# Tuning a minibinder against a DUF123 domain-containing protein

The target was a DUF123 domain-containing protein, or possibly one domain of it, and the binder was a helical miniprotein of 80 residues.

Target sequence: MKGIYILVVNLQNDSKIRIGSMGIIPFRKGTYAYVGSAMGGLEARIRRHLRTRKKLHWHIDYLLKRAVVMKVLVKGTSSKSEECRTAGLLQSFGAAAVEDFGSSDCKCASHLFYFNSIPELQISNFTKHENPACMQ

Starting binder: QSMTASELLDKMLEIADKRAKKELRERGIDPEEYFRKHGHPSEESDEIFPLEMQVELWKQKVENGELTVEELKELLKEIQ

Backbone model:
């Protein structure tokens, strides 16, 4: 199945984290949502993100060394354009964009969003993804 | 002689990394520049990282008992 995914992650402490070419970025403790797409397949992409030992390729890889994935939400679609629509939707829920995160080569302003509190996200057509690697 | 599934999968991921870098170079893209500039998996990622994605699916099958260590050894030979 191909489509859009959201990684909901928690950072337990205020941290300064090197994020690839962005340099050292300050992150507030709390909940973040990362929006991505996997037109080649959701399962393999999600498993790759959740792998603990991996080469750091993308911005999200650096954050995931310090943050814990709490849950993964998925939506089946063949339309990659829904990625930026989903990012915009998260901002409409009151999330603050982490500027330029993951967007160096796409039209989204950001792929990572910060929540002051953990919202109960009822995002249209997204369902919870169950992945054994996420459990430990 | 006797490798675990985990060791076989790790070796496959090393091969996958080399293939991704080779694919980028064939497209005229410096791999270090690509990873520095591309902060997010893009639509091209499925064309650059097909083996890495396949290895994740084989790992899932091993975990589910749908793929044996011997079958994994044969797959490693095929991608080398």

The site on the target included a helical stretch bearing Glu43, Ala44, Arg45, Arg47 and Arg48, followed by a loop with Arg51, Lys55, His57 and Trp58. It also took in Tyr34, Val35, His59, Glu83, His111 and the loop around Ser103. Every structure and outcome here was computed, and none of the estimated effects on binding was tested by experiment.

Each trial changed the parent, meaning the best binder up to that point, and was compared with it.

## 1. Pro41Gln + Glu63Asp

Pro41Gln + Glu63Asp scored below the parent. The changes replaced a rigid loop residue and shortened an acidic side chain in the binder's fourth helix. Neither design could be placed reliably on the target, so no contacts explained the drop.

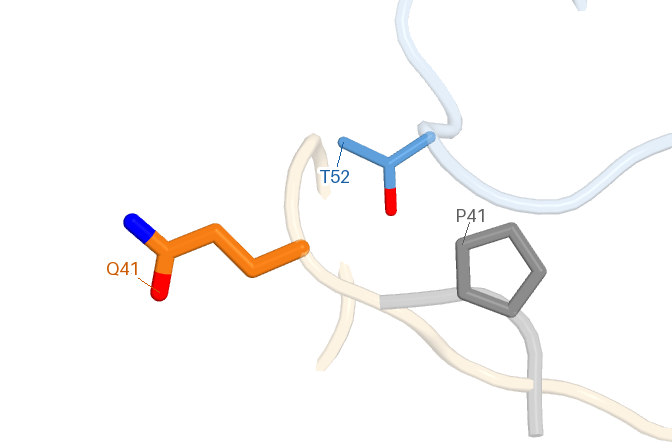
Pro41Gln near target Thr52, with the parent overlaid on the variant's pose, the old side chain in gray, the new one in orange and the target in blue. Each close-up shows one of several predicted models, with close polar atoms joined by dashes; a bond that most other predictions lack is treated as absent in the text.

## 2. Met53Glu + Glu56Leu + Gln60Glu

Predicted binding was weaker with Met53Glu + Glu56Leu + Gln60Glu. This rearranged the acidic and hydrophobic side chains along helix 4, but the binder's position remained uncertain, as did the cause of the loss.

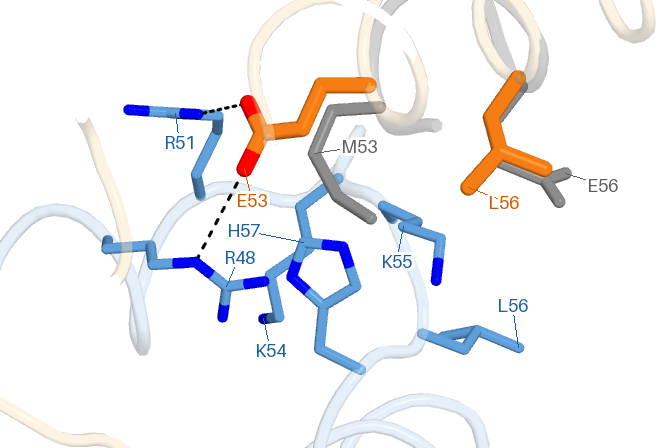
Glu56Leu and Met53Glu in overlay, with target residues including Arg48, Arg51 and Lys55.

## 3. Glu63Arg

Glu63Arg was predicted to be tolerated, scoring about level with the parent. The new arginine in helix 4 lay close to target Arg47, a pairing of like charges with no obvious benefit. The starting design remained the parent.

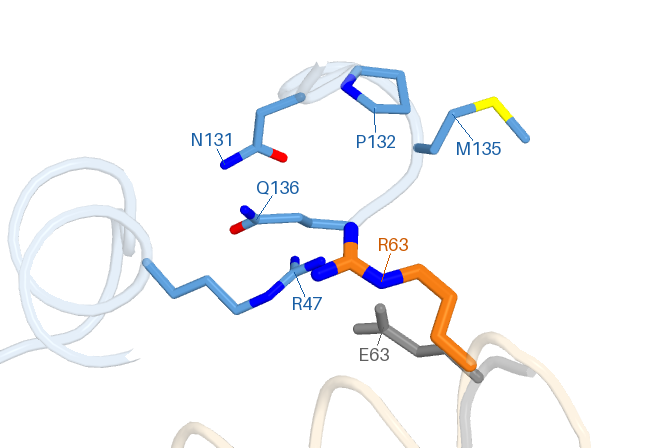
Glu63Arg with target residues including Arg47, Pro132 and Met135.

## 4. Gln60Glu + Glu63Tyr

Gln60Glu + Glu63Tyr was predicted to be damaging. In effect, it moved a negative charge one turn along helix 4 and added an aromatic ring. With no dependable model of the complex, the reason stayed open.

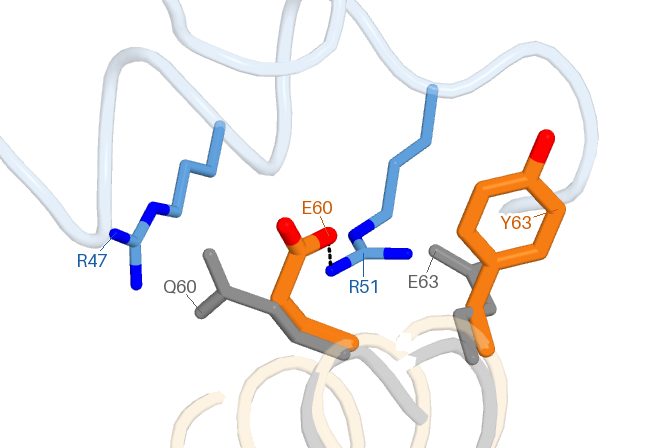
An overlay of Gln60Glu and Glu63Tyr beside target Arg47 and Arg51.

## 5. His40Gln + Met53Leu

With His40Gln + Met53Leu, predicted binding was far stronger, and this variant became the parent. The previously unplaced binder now had a well-defined position. Its loop residue Gln40 formed hydrogen bonds with target Tyr34, Glu83, His111 and the backbone of Val35, while resting against target Gly102 and His111. In helix 4, binder Leu53 sat on target Ala44.

A glutamine amide can both donate and accept hydrogen bonds, which plausibly suited this polar cluster, and leucine offered a nonpolar partner for alanine. Because the changes came together, neither could be credited alone.

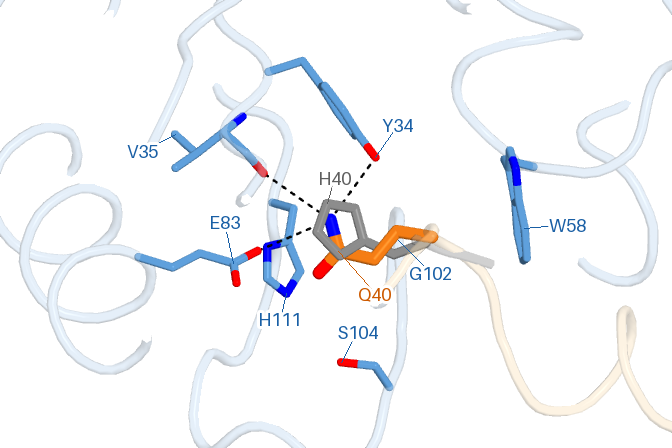
His40Gln among target residues including Tyr34, Val35, Glu83 and His111.

## 6. Leu13Thr + Lys37Arg + Glu52Tyr

Leu13Thr + Lys37Arg + Glu52Tyr scored far below the parent. Beforehand, binder Leu13 in helix 1 had leaned on target Arg51, Lys37 in helix 2 had grazed target Ser103, and Glu52 in helix 4 had formed salt bridges with target Arg48 and Arg51. The variant could no longer be placed reliably. Removing the acid from those arginines was a likely contributor, although it was not tested separately.

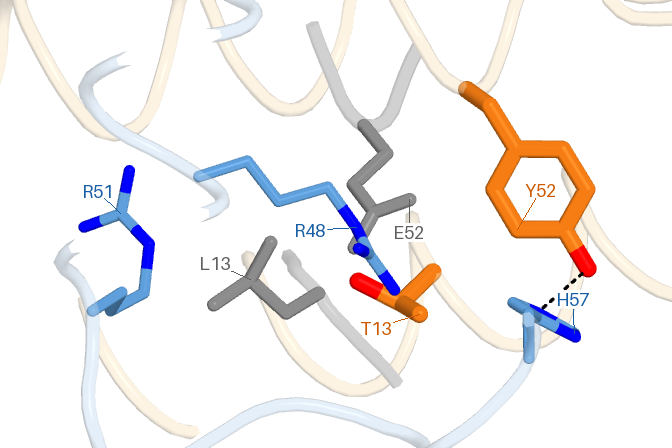
Glu52Tyr and Leu13Thr with target Arg48, Arg51 and His57.

## 7. Asp17Met + Phe35Ser + Gln40Tyr

Asp17Met + Phe35Ser + Gln40Tyr was predicted to be severely damaging. Binder Asp17 in helix 1 had touched target Lys55 and hydrogen-bonded to target His57, while Phe35 in helix 2 had lain against target His57 and Trp58. The changes removed that acid and that ring, and put a bulky tyrosine in place of the well-connected binder Gln40. Any of these might explain why no clear binding mode remained.

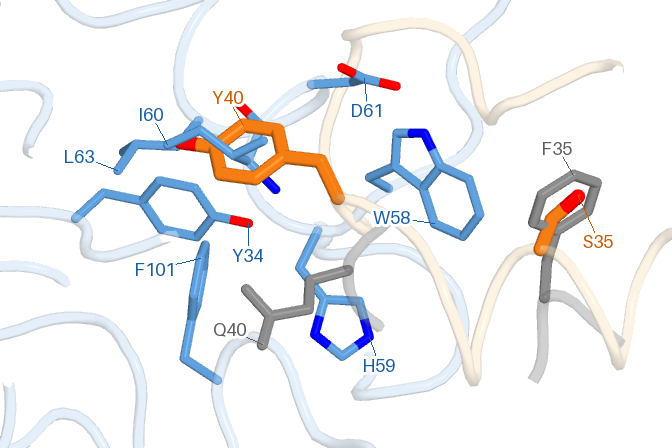
Gln40Tyr and Phe35Ser overlaid on the parent's pose, with target residues including Tyr34, Trp58 and His59.

## 8. Gly39Pro

Gly39Pro was predicted to be advantageous and was carried forward. The binder's loop glycine had made backbone hydrogen bonds with target His59 and Ser103. Proline kept the first and added packing against target His59, Gly102 and Ser104. Its ring may have filled space while stiffening the loop.

Elsewhere, binder Glu43 met target Met39, and binder Lys21 approached target Lys55. The gain came despite the loss of a salt bridge to target Lys55 and of hydrogen bonds to target His57 and Tyr34.

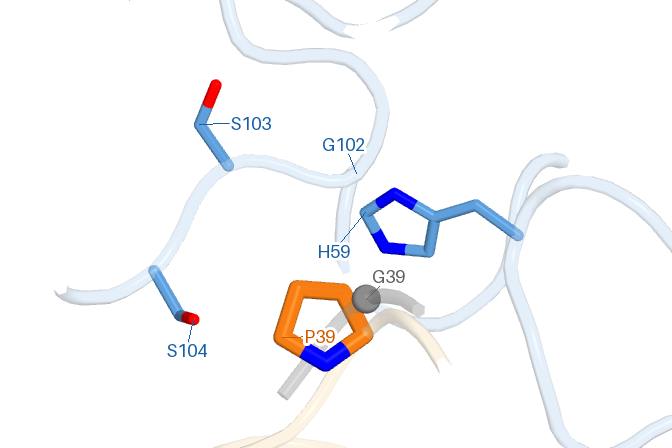
Gly39Pro with target His59, Gly102, Ser103 and Ser104.

## 9. Lys21Glu

Lys21Glu made predicted binding far weaker. The lysine in binder helix 1 had been near target Lys55, so reversing its charge might have replaced repulsion with attraction. However, the glutamate found no lasting partner, and the contacts did not explain so large a loss.

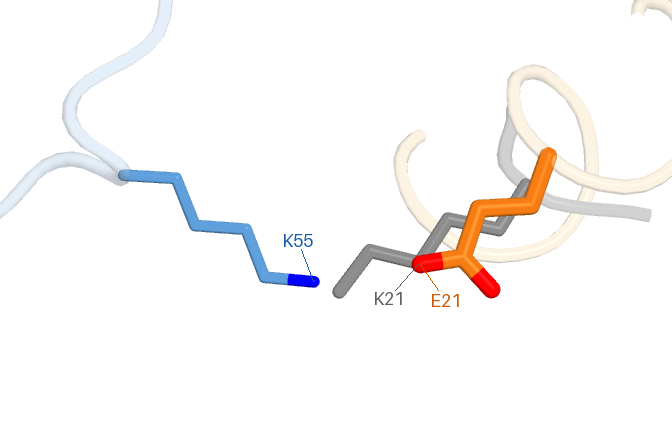
Lys21Glu and target Lys55.

## 10. Lys59Val

Lys59Val scored below the parent. The lysine in helix 4 had sat close to the like charge of target Arg47, which valine only brushed. Meanwhile, binder Glu52 lost its salt bridge to target Arg51, and binder Glu56 traded packing on that arginine for target Ala44. These shifts, or valine's poorer fit in a helix, may have outweighed any relief from repulsion.

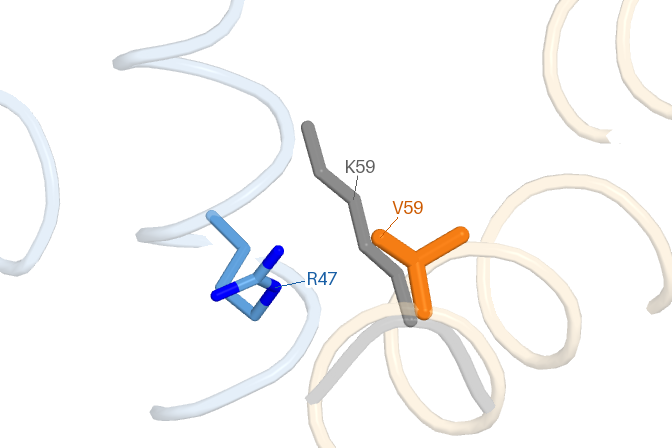
Lys59Val beside target Arg47.

## 11. Lys18Glu + Leu53Pro + Lys59Gln

Predicted binding was much weaker for Lys18Glu + Leu53Pro + Lys59Gln. Binder position 18 in helix 1 had no stable contact before or after, and Pro53 lost the leucine's hold on target Ala44. Binder Gln59, Ser6 and Leu9 now engaged target Arg53, while some packing on target Arg48 and Arg51 disappeared. This suggested a shifted interface, perhaps because proline disturbed helix 4.

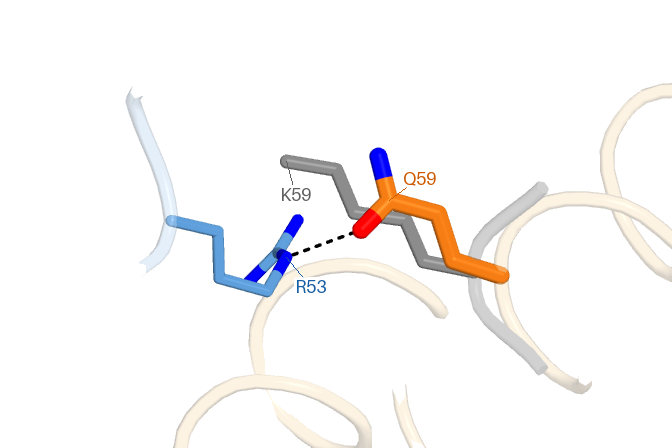
Lys59Gln with target Arg53, the parent overlaid on the variant's pose.

## 12. Leu53Pro

On its own, Leu53Pro scored far below the parent. Proline scarcely reached target Ala44, where leucine had packed, and binder Glu56 lost its salt bridge and backbone hydrogen bond to target Arg47. New hydrogen bonds to target His57 and Gly40 did not compensate. Proline lacks the amide hydrogen that a helix relies on, so distortion probably added to the lost packing.

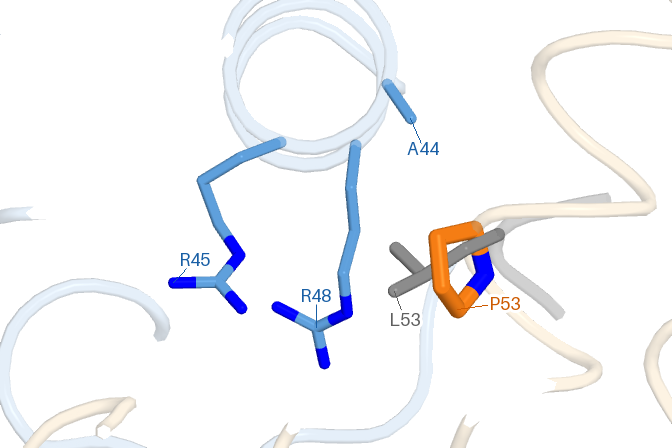
Leu53Pro with target Ala44, Arg45 and Arg48.

## 13. Lys59Gln

Lys59Gln alone was predicted to be highly damaging. It removed a positive charge near target Arg47, yet left the binder without a trustworthy placement. Glutamine suits helices, so helix preference could not account for both this result and the valine one. The contacts did not reveal why lysine was favored.

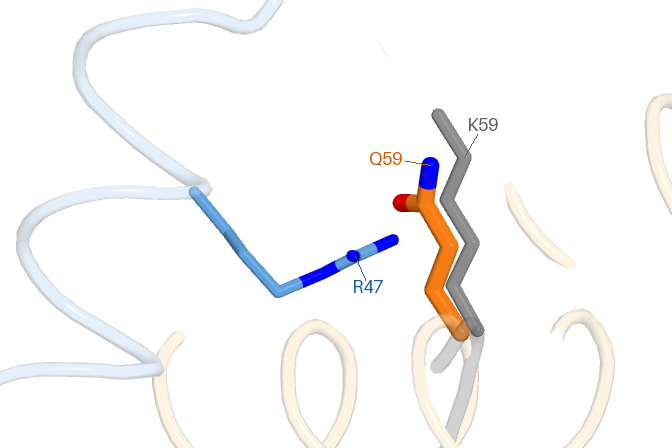
Lys59Gln overlaid on the parent's pose beside target Arg47.

## 14. Lys18Glu + Lys21Glu + Glu43Leu

Lys18Glu + Lys21Glu + Glu43Leu scored above the parent and replaced it. Binder position 18 still had no steady partner, and Glu21 lightly touched target Lys55, ending a like-charge pairing. In helix 3, where binder Glu43 had packed against target Met39, leucine skimmed target Met39 and Gly40. Binder Glu56 stopped packing against target Arg51.

A more negative binder may have suited this basic site. However, Lys21Glu alone had scored very poorly, so its effect apparently depended on the accompanying changes, and these faint contacts did not identify the source of the gain.

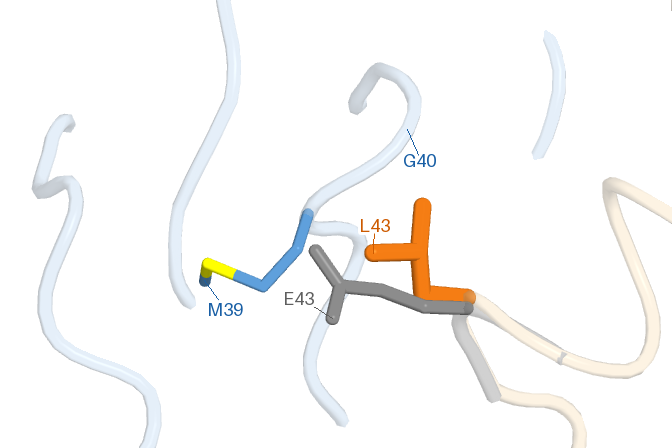
Glu43Leu with target Met39 and Gly40.

## 15. Glu56Lys

Glu56Lys left predicted binding far weaker. From helix 4, the glutamate had formed salt bridges with target Arg47 and Arg51 and nestled against target Ala44, Arg47 and Arg48. Lysine would put a positive charge among those arginines, and repulsion probably explained why the binder no longer settled into a defined position.

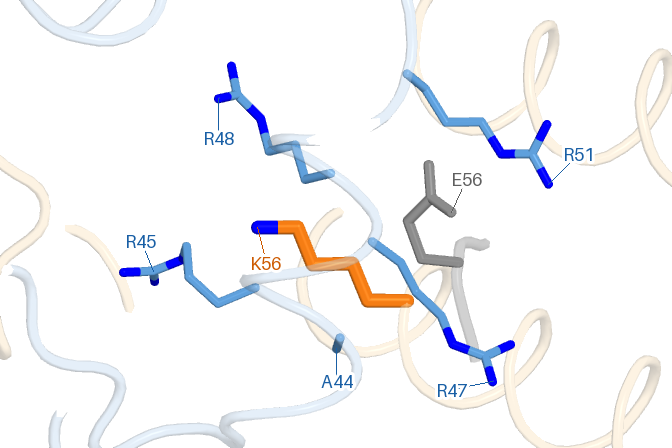
Glu56Lys with target Ala44, Arg45, Arg47, Arg48 and Arg51.

## 16. Lys37Tyr + Leu43Arg + Phe49Leu

Lys37Tyr + Leu43Arg + Phe49Leu scored far below the parent. Binder Tyr37 kept the backbone hydrogen bond to target Ser104, and Arg43 still grazed target Met39, though no longer Gly40. The binder's loop residue Leu49 met target Trp58 as phenylalanine had, but binder Tyr34 lost contact with that tryptophan. Reduced aromatic packing may have contributed, although these modest differences did not fully explain the drop.

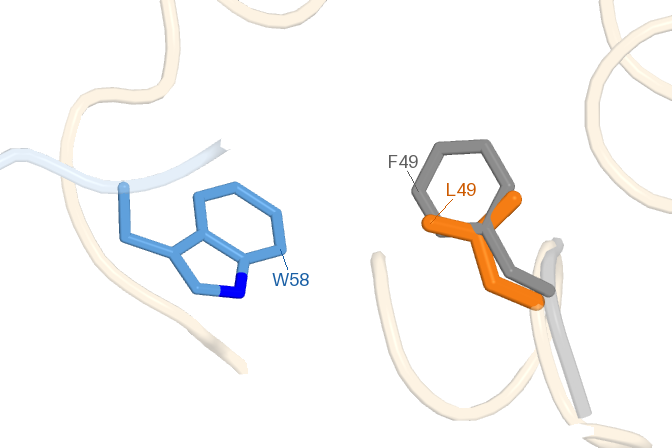
Phe49Leu beside target Trp58.

## What the predictions favored

The best design came from trial 14 and scored far above the start. It carried Lys18Glu + Lys21Glu + Gly39Pro + His40Gln + Glu43Leu + Met53Leu, and its interface was modeled with confidence.

Final binder: QSMTASELLDKMLEIADERAEKELRERGIDPEEYFRKHPQPSLESDEIFPLELQVELWKQKVENGELTVEELKELLKEIQ

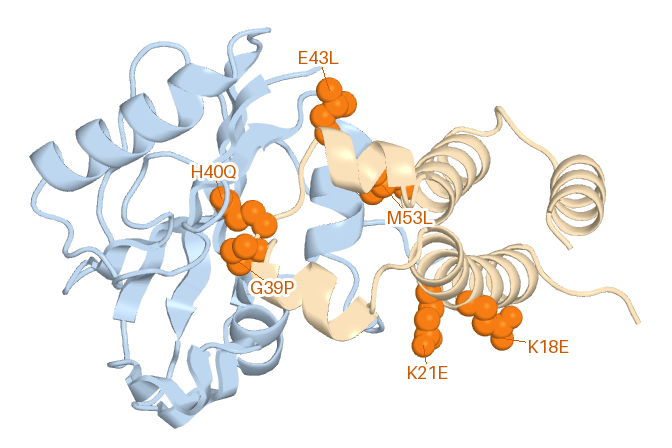
The final complex, with the target in pale blue, the binder in pale orange and side chains that differ from the start as orange spheres.

The predictions favored acids facing the target's arginines: binder Asp46 with target Arg45, Glu52 with target Arg48 and Arg51, Glu56 with target Arg47 and Arg51, and Glu63 with target Arg47. Among these charges, the hydrophobic binder residues Leu53 and Leu57 covered target Ala44.

In the binder's loop, they favored a rigid Pro39 against target His59, followed by the Gln40 amide bonding to target Tyr34, Val35, Glu83 and His111. Aromatic side chains at binder positions 34, 35 and 49 gathered around target Trp58.

The predictions argued against a positive charge at binder position 56, proline at 53, and valine or glutamine in place of Lys59. They also supported keeping binder Phe35, Gln40, Phe49 and Glu52, although that evidence came only from combined changes.